User: The target is a LysM domain-containing protein from Agaricomycetes.

Target sequence: MAVISISSVVAKLDACQRTVHVEQGDTCDKIGADWSVSTYQIEHVNSDIIDANCDNLKIGEVLCLGIKGQDCKATYVVKAGDTCDNIVESEGISLATLLANNPNTGSDCFIHTGEVLCVADCEVYKTGGCTK

Starting minibinder: LEELKRELREQRRQFLFEAYQRFAREQGQAPGPPTPEQISKASASMPEATWRRIKRILDAYDRILAALDQ

The two are predicted to dock like this:
Amino acid sequence: MAVISISSVVAKLDACQRTVHVEQGDTCDKIGADWSVSTYQIEHVNSDIIDANCDNLKIGEVLCLGIKGQDCKATYVVKAGDTCDNIVESEGISLATLLANNPNTGSDCFIHTGEVLCVADCEVYKTGGCTK
Amino acid sequence: LEELKRELREQRRQFLFEAYQRFAREQGQAPGPPTPEQISKASASMPEATWRRIKRILDAYDRILAALDQ
């Protein structure tokens, strides 16, 4: 039984704006920092081949970094000791918007050093959230 | 169904608070009920391996809760 349908692969390739080849030593956090893509976006866009914890990257894999219309352009790399409160304050956004754009952090905003957050001031992944 | 969700949320909350208290004691701090800001700061300060173990358990609770909301 196929994990990925042909239709899903074609749709992703057509809409994908940016790609990267996985290299030795890559993590979703590292790729996100290098290419200005949130950790959530990498995991979400590539959920057909990457698990939710990004534990199964394979060298040579091609990852889509962003889908047209759902590609967060404003990112922040978490530093040691950051809180979601200080991040939203410095970025001028609401905590609700941060959590909506980074669902992987959960309601506790359980972030880690090196994680890359989407800090857009609109809901990037909600239909119509940023297109006004 | 609502009683099950409430119990799972309470178990999740207890797990997270105990994990925070363990980390706070390791830092020489007096443990007490943490604020959300204290939890977030601890998560961004702990070693990655510790963070990952805690995160996986929180994610497991969240997946179950999300499934029960469907």

Advisor: All the structures and binding outcomes here are computed predictions, with nothing measured.

User: What happens with Glu37 to Ser? This binder glutamate, in helix 2, rests against the target's Thr83, close to the like charge of its Asp85.

Advisor: The variant ranks about the same, so the starting design remains the incumbent. Ser37 hydrogen bonds to Asp85 but no longer touches Thr83. Relief from charge repulsion may be offset by lost packing.

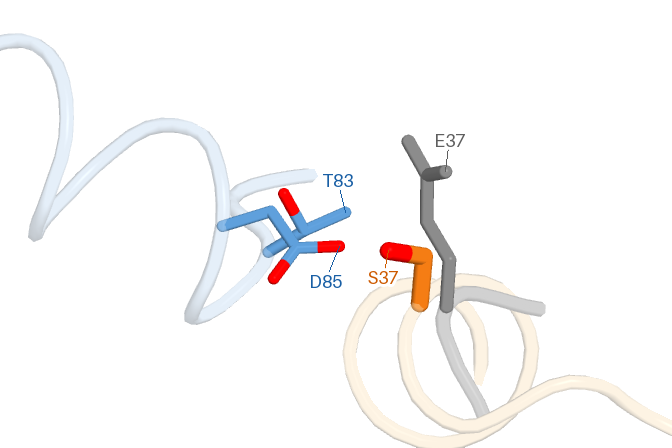
Glu37 to Ser, with the old side chain in gray, the new one in orange and the target's Thr83 and Asp85 in blue. Dashes in these pictures mark polar contacts in a single prediction; the discussion ignores those that don't recur across predictions.

User: What about Arg12 to His, Glu37 to Asp and Lys41 to Ile together? Arg12, in helix 1, forms a salt bridge with the target's Asp108. Glu37 touches the target's Thr83, and Lys41, also in helix 2, lies against Gly81 and Thr83.

Advisor: This combination ranks worse and is dropped. His12 offers Asp108 a hydrogen bond in place of the salt bridge, Asp37 loses Thr83 while staying near Asp85's charge, and Ile41 keeps only Thr83. The binder's Ser40 and Ala44 also lose hydrogen bonds to the target backbone. Any of these losses could contribute.

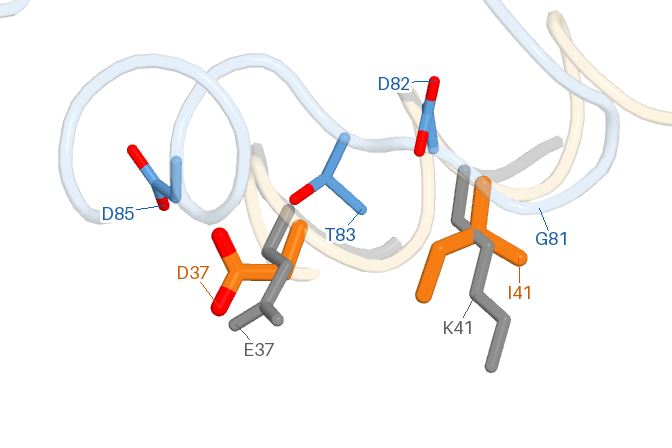
Lys41 to Ile and Glu37 to Asp beside the target's Gly81, Asp82, Thr83 and Asp85.

User: And Ser40 to Thr with Ala44 to Lys, both in helix 2? Ser40 touches the target's Thr83 and hydrogen bonds to the backbone of Cys84 and Cys109. Ala44 nestles against the target's Gly81, Asp82 and Ile111, its backbone bonding to Gly81, Ile111 and Thr113.

Advisor: The pair ranks far worse, and no reliable binding arrangement is predicted. Both original residues are small and sit tight against target backbone, so added bulk probably does not fit. Lysine is the larger change, but neither substitution is isolated.

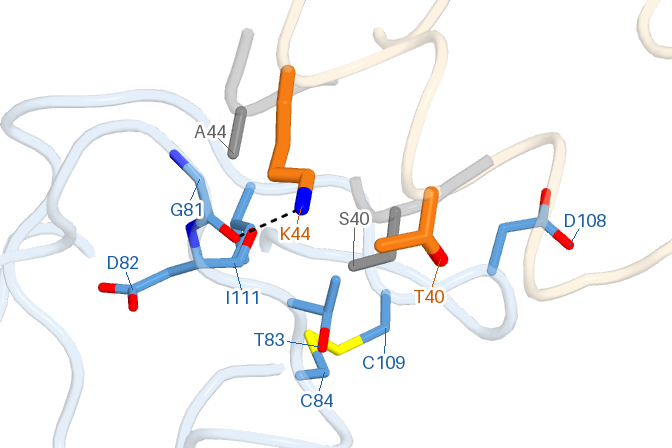
Ala44 to Lys and Ser40 to Thr near the target's Gly81 to Cys84, Asp108, Cys109 and Ile111.

User: How does Ala44 to Thr fare alone, in that same spot against the target's Gly81, Asp82 and Ile111?

Advisor: It ranks better and becomes the incumbent. Thr44 keeps the backbone bonds to Gly81 and Thr113, though not to Ile111, and its hydroxyl adds hydrogen bonds to the backbone of Gly81 and Asp82. A small polar side chain seems to satisfy backbone groups that alanine's methyl cannot.

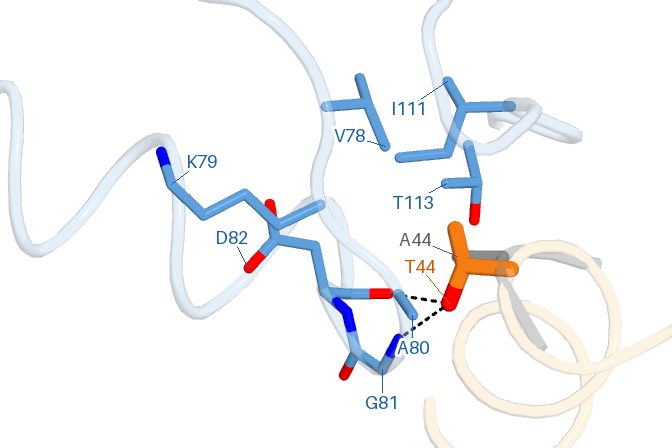
Ala44 to Thr among the target's Val78 to Asp82, Ile111 and Thr113.

User: Suppose Pro34 to Leu, Gln38 to Ala and Trp51 to Tyr come together. Pro34, in a loop, and Gln38, in helix 2, have no lasting target contact. Trp51, in helix 3, covers the target's Phe110, Ile111 and His112 and hydrogen bonds to the backbone of Phe110 and Ile111.

Advisor: The variant ranks better, so all three carry forward. Tyr51 still meets Phe110 and His112, without tryptophan's hydrogen bonds, while Leu34 and Ala38 stay off the target. Elsewhere, the binder's Pro36, Glu37 and Ile39 gain contact with the target's Leu95, Asp85 and Asp108, respectively. Helix 2 may settle more snugly, but no single substitution can take the credit.

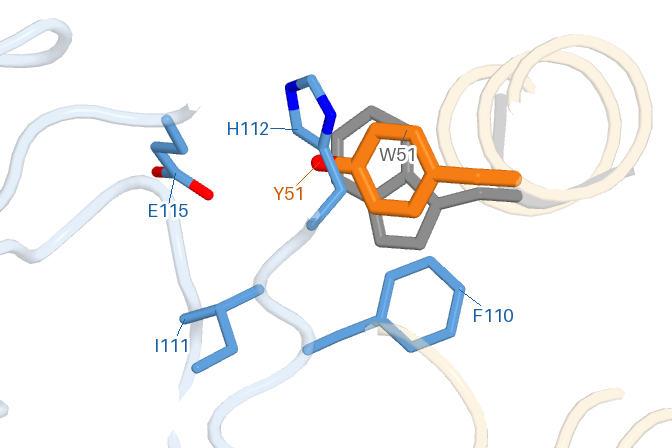
Trp51 to Tyr beside the target's Phe110, Ile111, His112 and Glu115.

User: What of Leu16 to Met, Lys41 to Ser and Tyr51 to Pro? Leu16, in helix 1, contacts the target's Asp108 and Phe110. Lys41 now touches the target's Thr83 and bonds to the Gly81 backbone, and Tyr51 lies against Phe110 and His112.

Advisor: These rank far worse, leaving the complex without a dependable predicted structure. Proline is a natural suspect, since it removes an aromatic ring and can disrupt helix 3, though the other substitutions may share the blame.

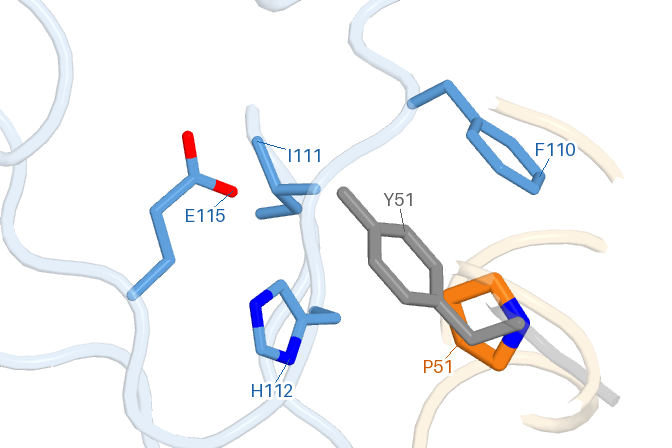
Tyr51 to Pro, laid onto the earlier design's pose, with the target's Phe110, Ile111, His112 and Glu115.

User: How about Leu16 to Ile, Arg52 to Glu and Leu58 to Glu? Both leucines touch the target's Phe110, and Leu16 also meets Asp108. Arg52, in helix 3 like Leu58, now forms a salt bridge with the target's Asp29 and a hydrogen bond with His112.

Advisor: The incumbent stays, because this variant ranks far worse and has no trustworthy placement on the target. Glu52 would presumably repel Asp29, and Glu58 would put a charge into the hydrophobic surroundings of Phe110. Their effects cannot be separated from that of Ile16.

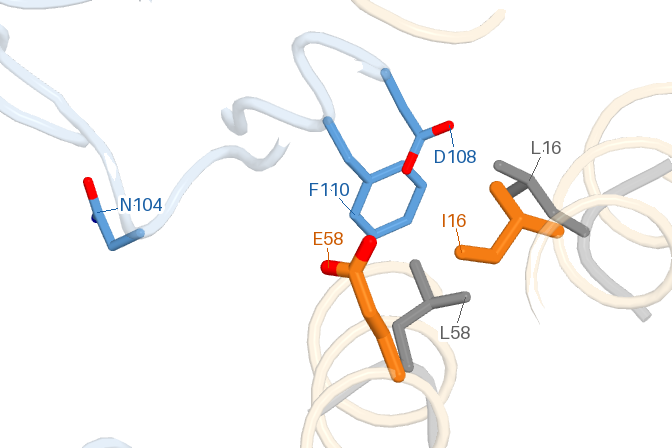
Leu58 to Glu and Leu16 to Ile, laid onto the earlier design's pose, with the target's Asn104, Asp108 and Phe110.

User: What does Ile39 to Val do? This helix 2 residue sits against the target's Asp108 and Phe110.

Advisor: The ranking is essentially unchanged, and Ile39 stays. Valine reaches the same target residues, which suggests that isoleucine's extra carbon contributes little.

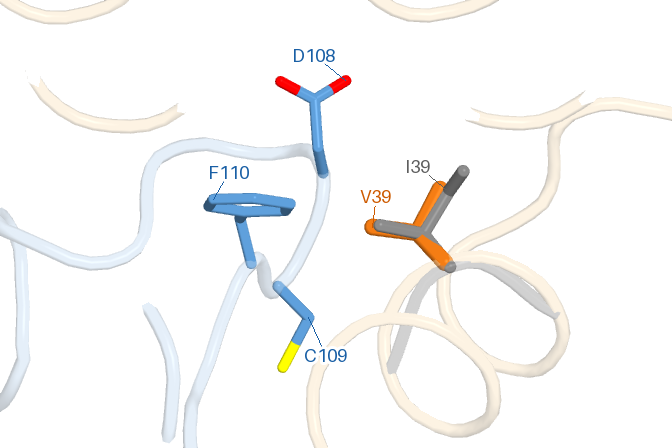
Ile39 to Val next to the target's Asp108, Cys109 and Phe110.

User: And Ile54 to Ala, where helix 3 meets the target's Phe110?

Advisor: That ranks worse and is set aside. Ala54 still touches Phe110, but a lone methyl probably covers less of the ring and may leave a gap between the binder's helices.

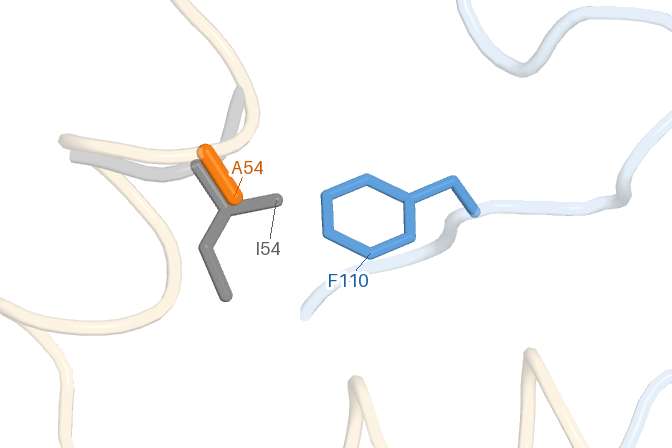
Ile54 to Ala beside the target's Phe110.

User: What about Pro36 to Phe? The proline, early in helix 2, rests on the target's Leu95.

Advisor: It ranks far worse, so proline stays. Phe36 keeps Leu95 and also reaches the target's Ser107, Asp108 and Cys109, but the binder's Glu37 loses its packing with Asp85, and Ser40 its packing with Cys84. The large ring may wedge helix 2 out of position, so touching more residues need not help.

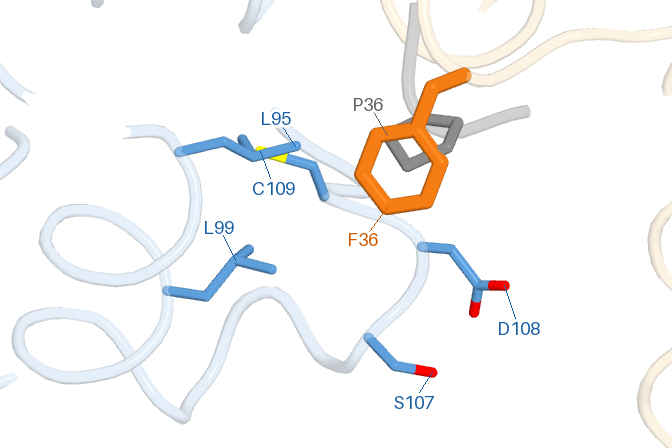
Pro36 to Phe among the target's Leu95, Leu99, Ser107, Asp108 and Cys109.

User: Take Phe17 to Lys with Ala24 to Val. Both are in helix 1, and neither makes sustained contact with the target.

Advisor: Together they rank better, giving a new incumbent. Neither new residue engages the target. The binder's Met46 gains contact with the target's Phe110, while Lys41 loses its hydrogen bond to Gly81. These shifts do not clearly explain the gain, which may arise within the binder's own fold.

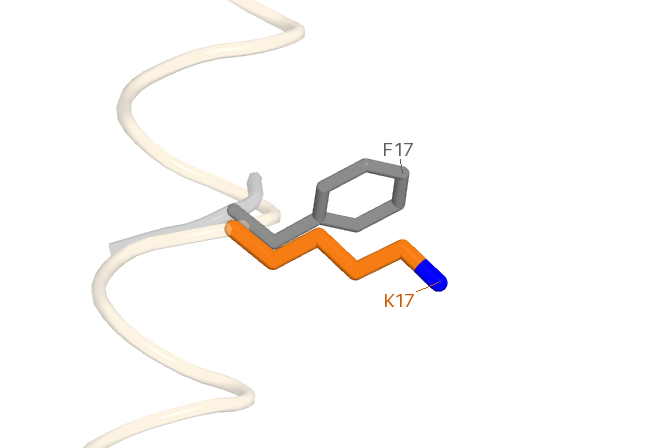
Phe17 to Lys, with no target residue close enough to be drawn.

User: How does Lys41 to Val do, with the lysine now touching just the target's Thr83?

Advisor: The variant ranks far worse and is discarded. Val41 only grazes the target's Gly81, Asp82 and Thr83, and the binder's Ser40 loses its packing against Cys84. Lysine's long chain probably covers Thr83 better and suits a helix more than a side chain branched at the beta carbon. Its charge may also suit this acidic region.

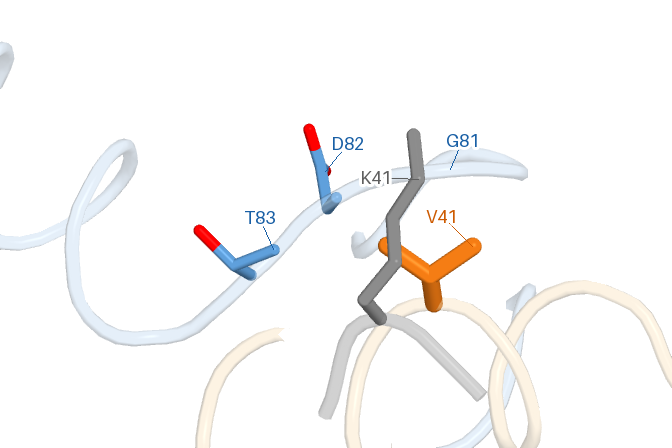
Lys41 to Val beside the target's Gly81, Asp82 and Thr83.

User: And Thr44 to Ser? The threonine fits against the target's Gly81, Asp82 and Ile111, with hydrogen bonds to Gly81, Asp82 and Thr113.

Advisor: The two rank about level, and Thr44 is retained. Serine preserves those hydrogen bonds and restores the backbone bond to Ile111, while giving up packing against Asp82 and Ile111. Since threonine improves on alanine and serine matches threonine, the hydroxyl looks like the useful feature.

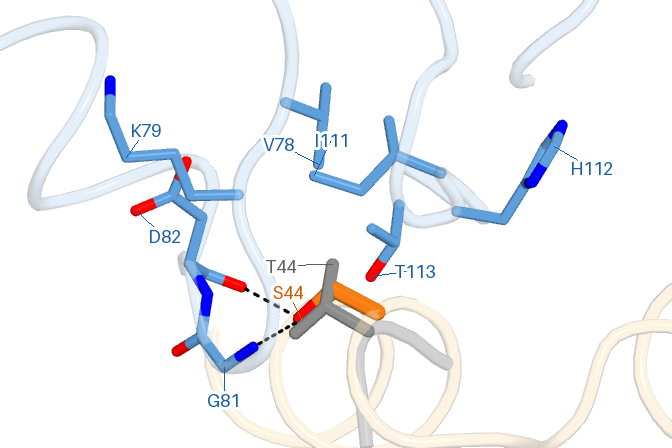
Thr44 to Ser among the target's Val78, Lys79, Gly81, Asp82 and Ile111 to Thr113.

User: What happens with Pro36 to Lys and Glu37 to Asn? Pro36 contacts the target's Leu95, and Glu37 lies against its Thr83 and like-charged Asp85.

Advisor: The pair ranks worse and is not kept. Asn37 hydrogen bonds to Thr83 and Asp85, Lys36 meets the target's Leu99 instead of Leu95, and the binder's Met46 loses Phe110. Giving up the compact proline may cost more than the new bonds return, although the two substitutions are entangled.

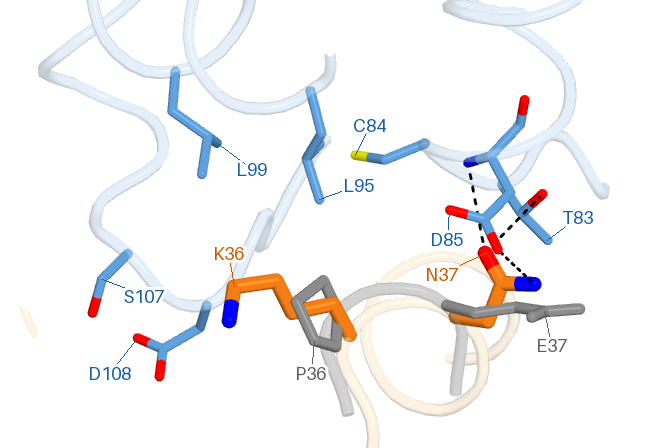
Glu37 to Asn and Pro36 to Lys near the target's Thr83 to Asp85, Leu95, Leu99, Ser107 and Asp108.

User: What about Ile39 to Leu, in the position against the target's Asp108 and Phe110?

Advisor: Leucine ranks far worse, so isoleucine stays. Leu39 touches the same residues. The binder's Met46 loses Phe110, but that also happens with Glu37 to Ser at no apparent cost, so the contacts do not explain the drop. Because valine is tolerated, this site may need branching at the beta carbon, which leucine lacks.

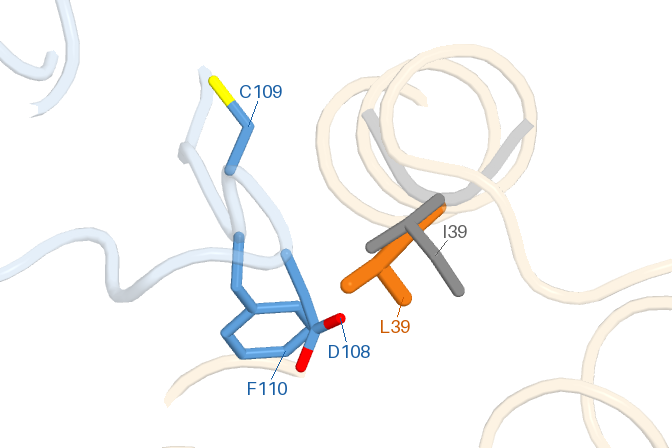
Ile39 to Leu next to the target's Asp108, Cys109 and Phe110.

User: Suppose Glu37 to Asn is paired with Glu48 to Asn. Glu37 touches the target's Thr83 and Asp85, while Glu48, in helix 3, touches its His112.

Advisor: This ranks much like the incumbent, which stays. Asn37 hydrogen bonds to Thr83, and Asn48 to the backbone of the target's Thr113. The binder's Tyr51 gains a bond to His112, but Arg52 loses its salt bridge with Asp29 and Met46 loses Phe110. Gains and losses may cancel. Tolerance of Asn37 here points toward Lys36 as the earlier pair's problem.

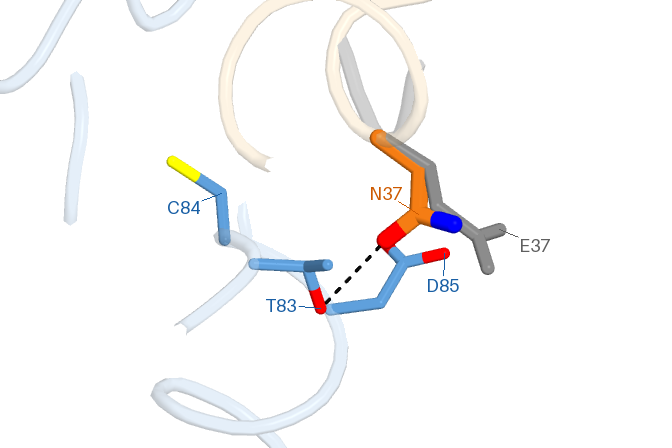
Glu37 to Asn beside the target's Thr83, Cys84 and Asp85.

User: And Ser43 to Asn? This helix 2 serine touches the target's Phe110 and hydrogen bonds to the backbone of its Ile111.

Advisor: It ranks far worse, with no convincing complex predicted. Asparagine can also form hydrogen bonds, but it is probably too large for a position so close to the target backbone.

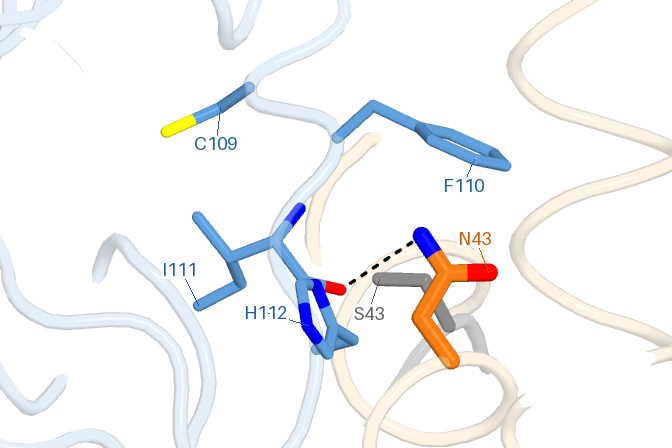
Ser43 to Asn near the target's Cys109, Phe110, Ile111 and His112.

User: Which design comes out best overall?

Advisor: The incumbent carrying Phe17 to Lys, Ala24 to Val, Pro34 to Leu, Gln38 to Ala, Ala44 to Thr and Trp51 to Tyr. It ranks far better than the start, and its interface is predicted with confidence.

Final sequence: LEELKRELREQRRQFLKEAYQRFVREQGQAPGPLTPEAISKASTSMPEATYRRIKRILDAYDRILAALDQ

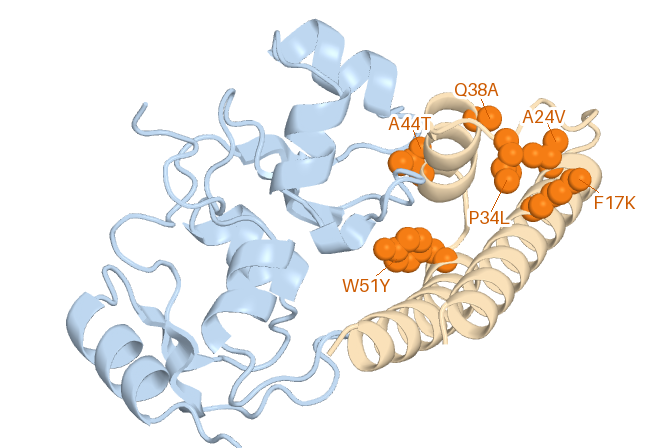
The whole final complex, with the target in pale blue, the binder in pale orange and side chains that differ from the start as orange spheres.

User: So what does this target want from a binder?

Advisor: The predictions favor a largely hydrophobic enclosure for the target's Phe110, built from the binder's Leu16, Ile39, Met46, Tyr51, Ile54 and Leu58. Position 39 prefers isoleucine or valine, position 54 wants more bulk than alanine, and the best design keeps an aromatic ring at 51.

Along helix 2, they favor small hydroxyl side chains against the target backbone: Ser40 at Cys84, Ser43 at Ile111, and threonine or serine at position 44 beside Gly81 and Asp82. The binder's Pro36 suits the target's Leu95 and Lys41 suits Thr83, while position 37 seems to tolerate serine or asparagine.

Around this core, the binder's Arg12, Arg52 and Arg56 pair with the target's Asp108, Asp29 and Asp55, respectively, though none is tested alone. The predictions argue against bulk at binder positions 36 and 43, leucine at 39 and valine at 41. Less certainly, because they come in combinations, they also disfavor lysine at 44, proline at 51 and acidic residues at 52 and 58.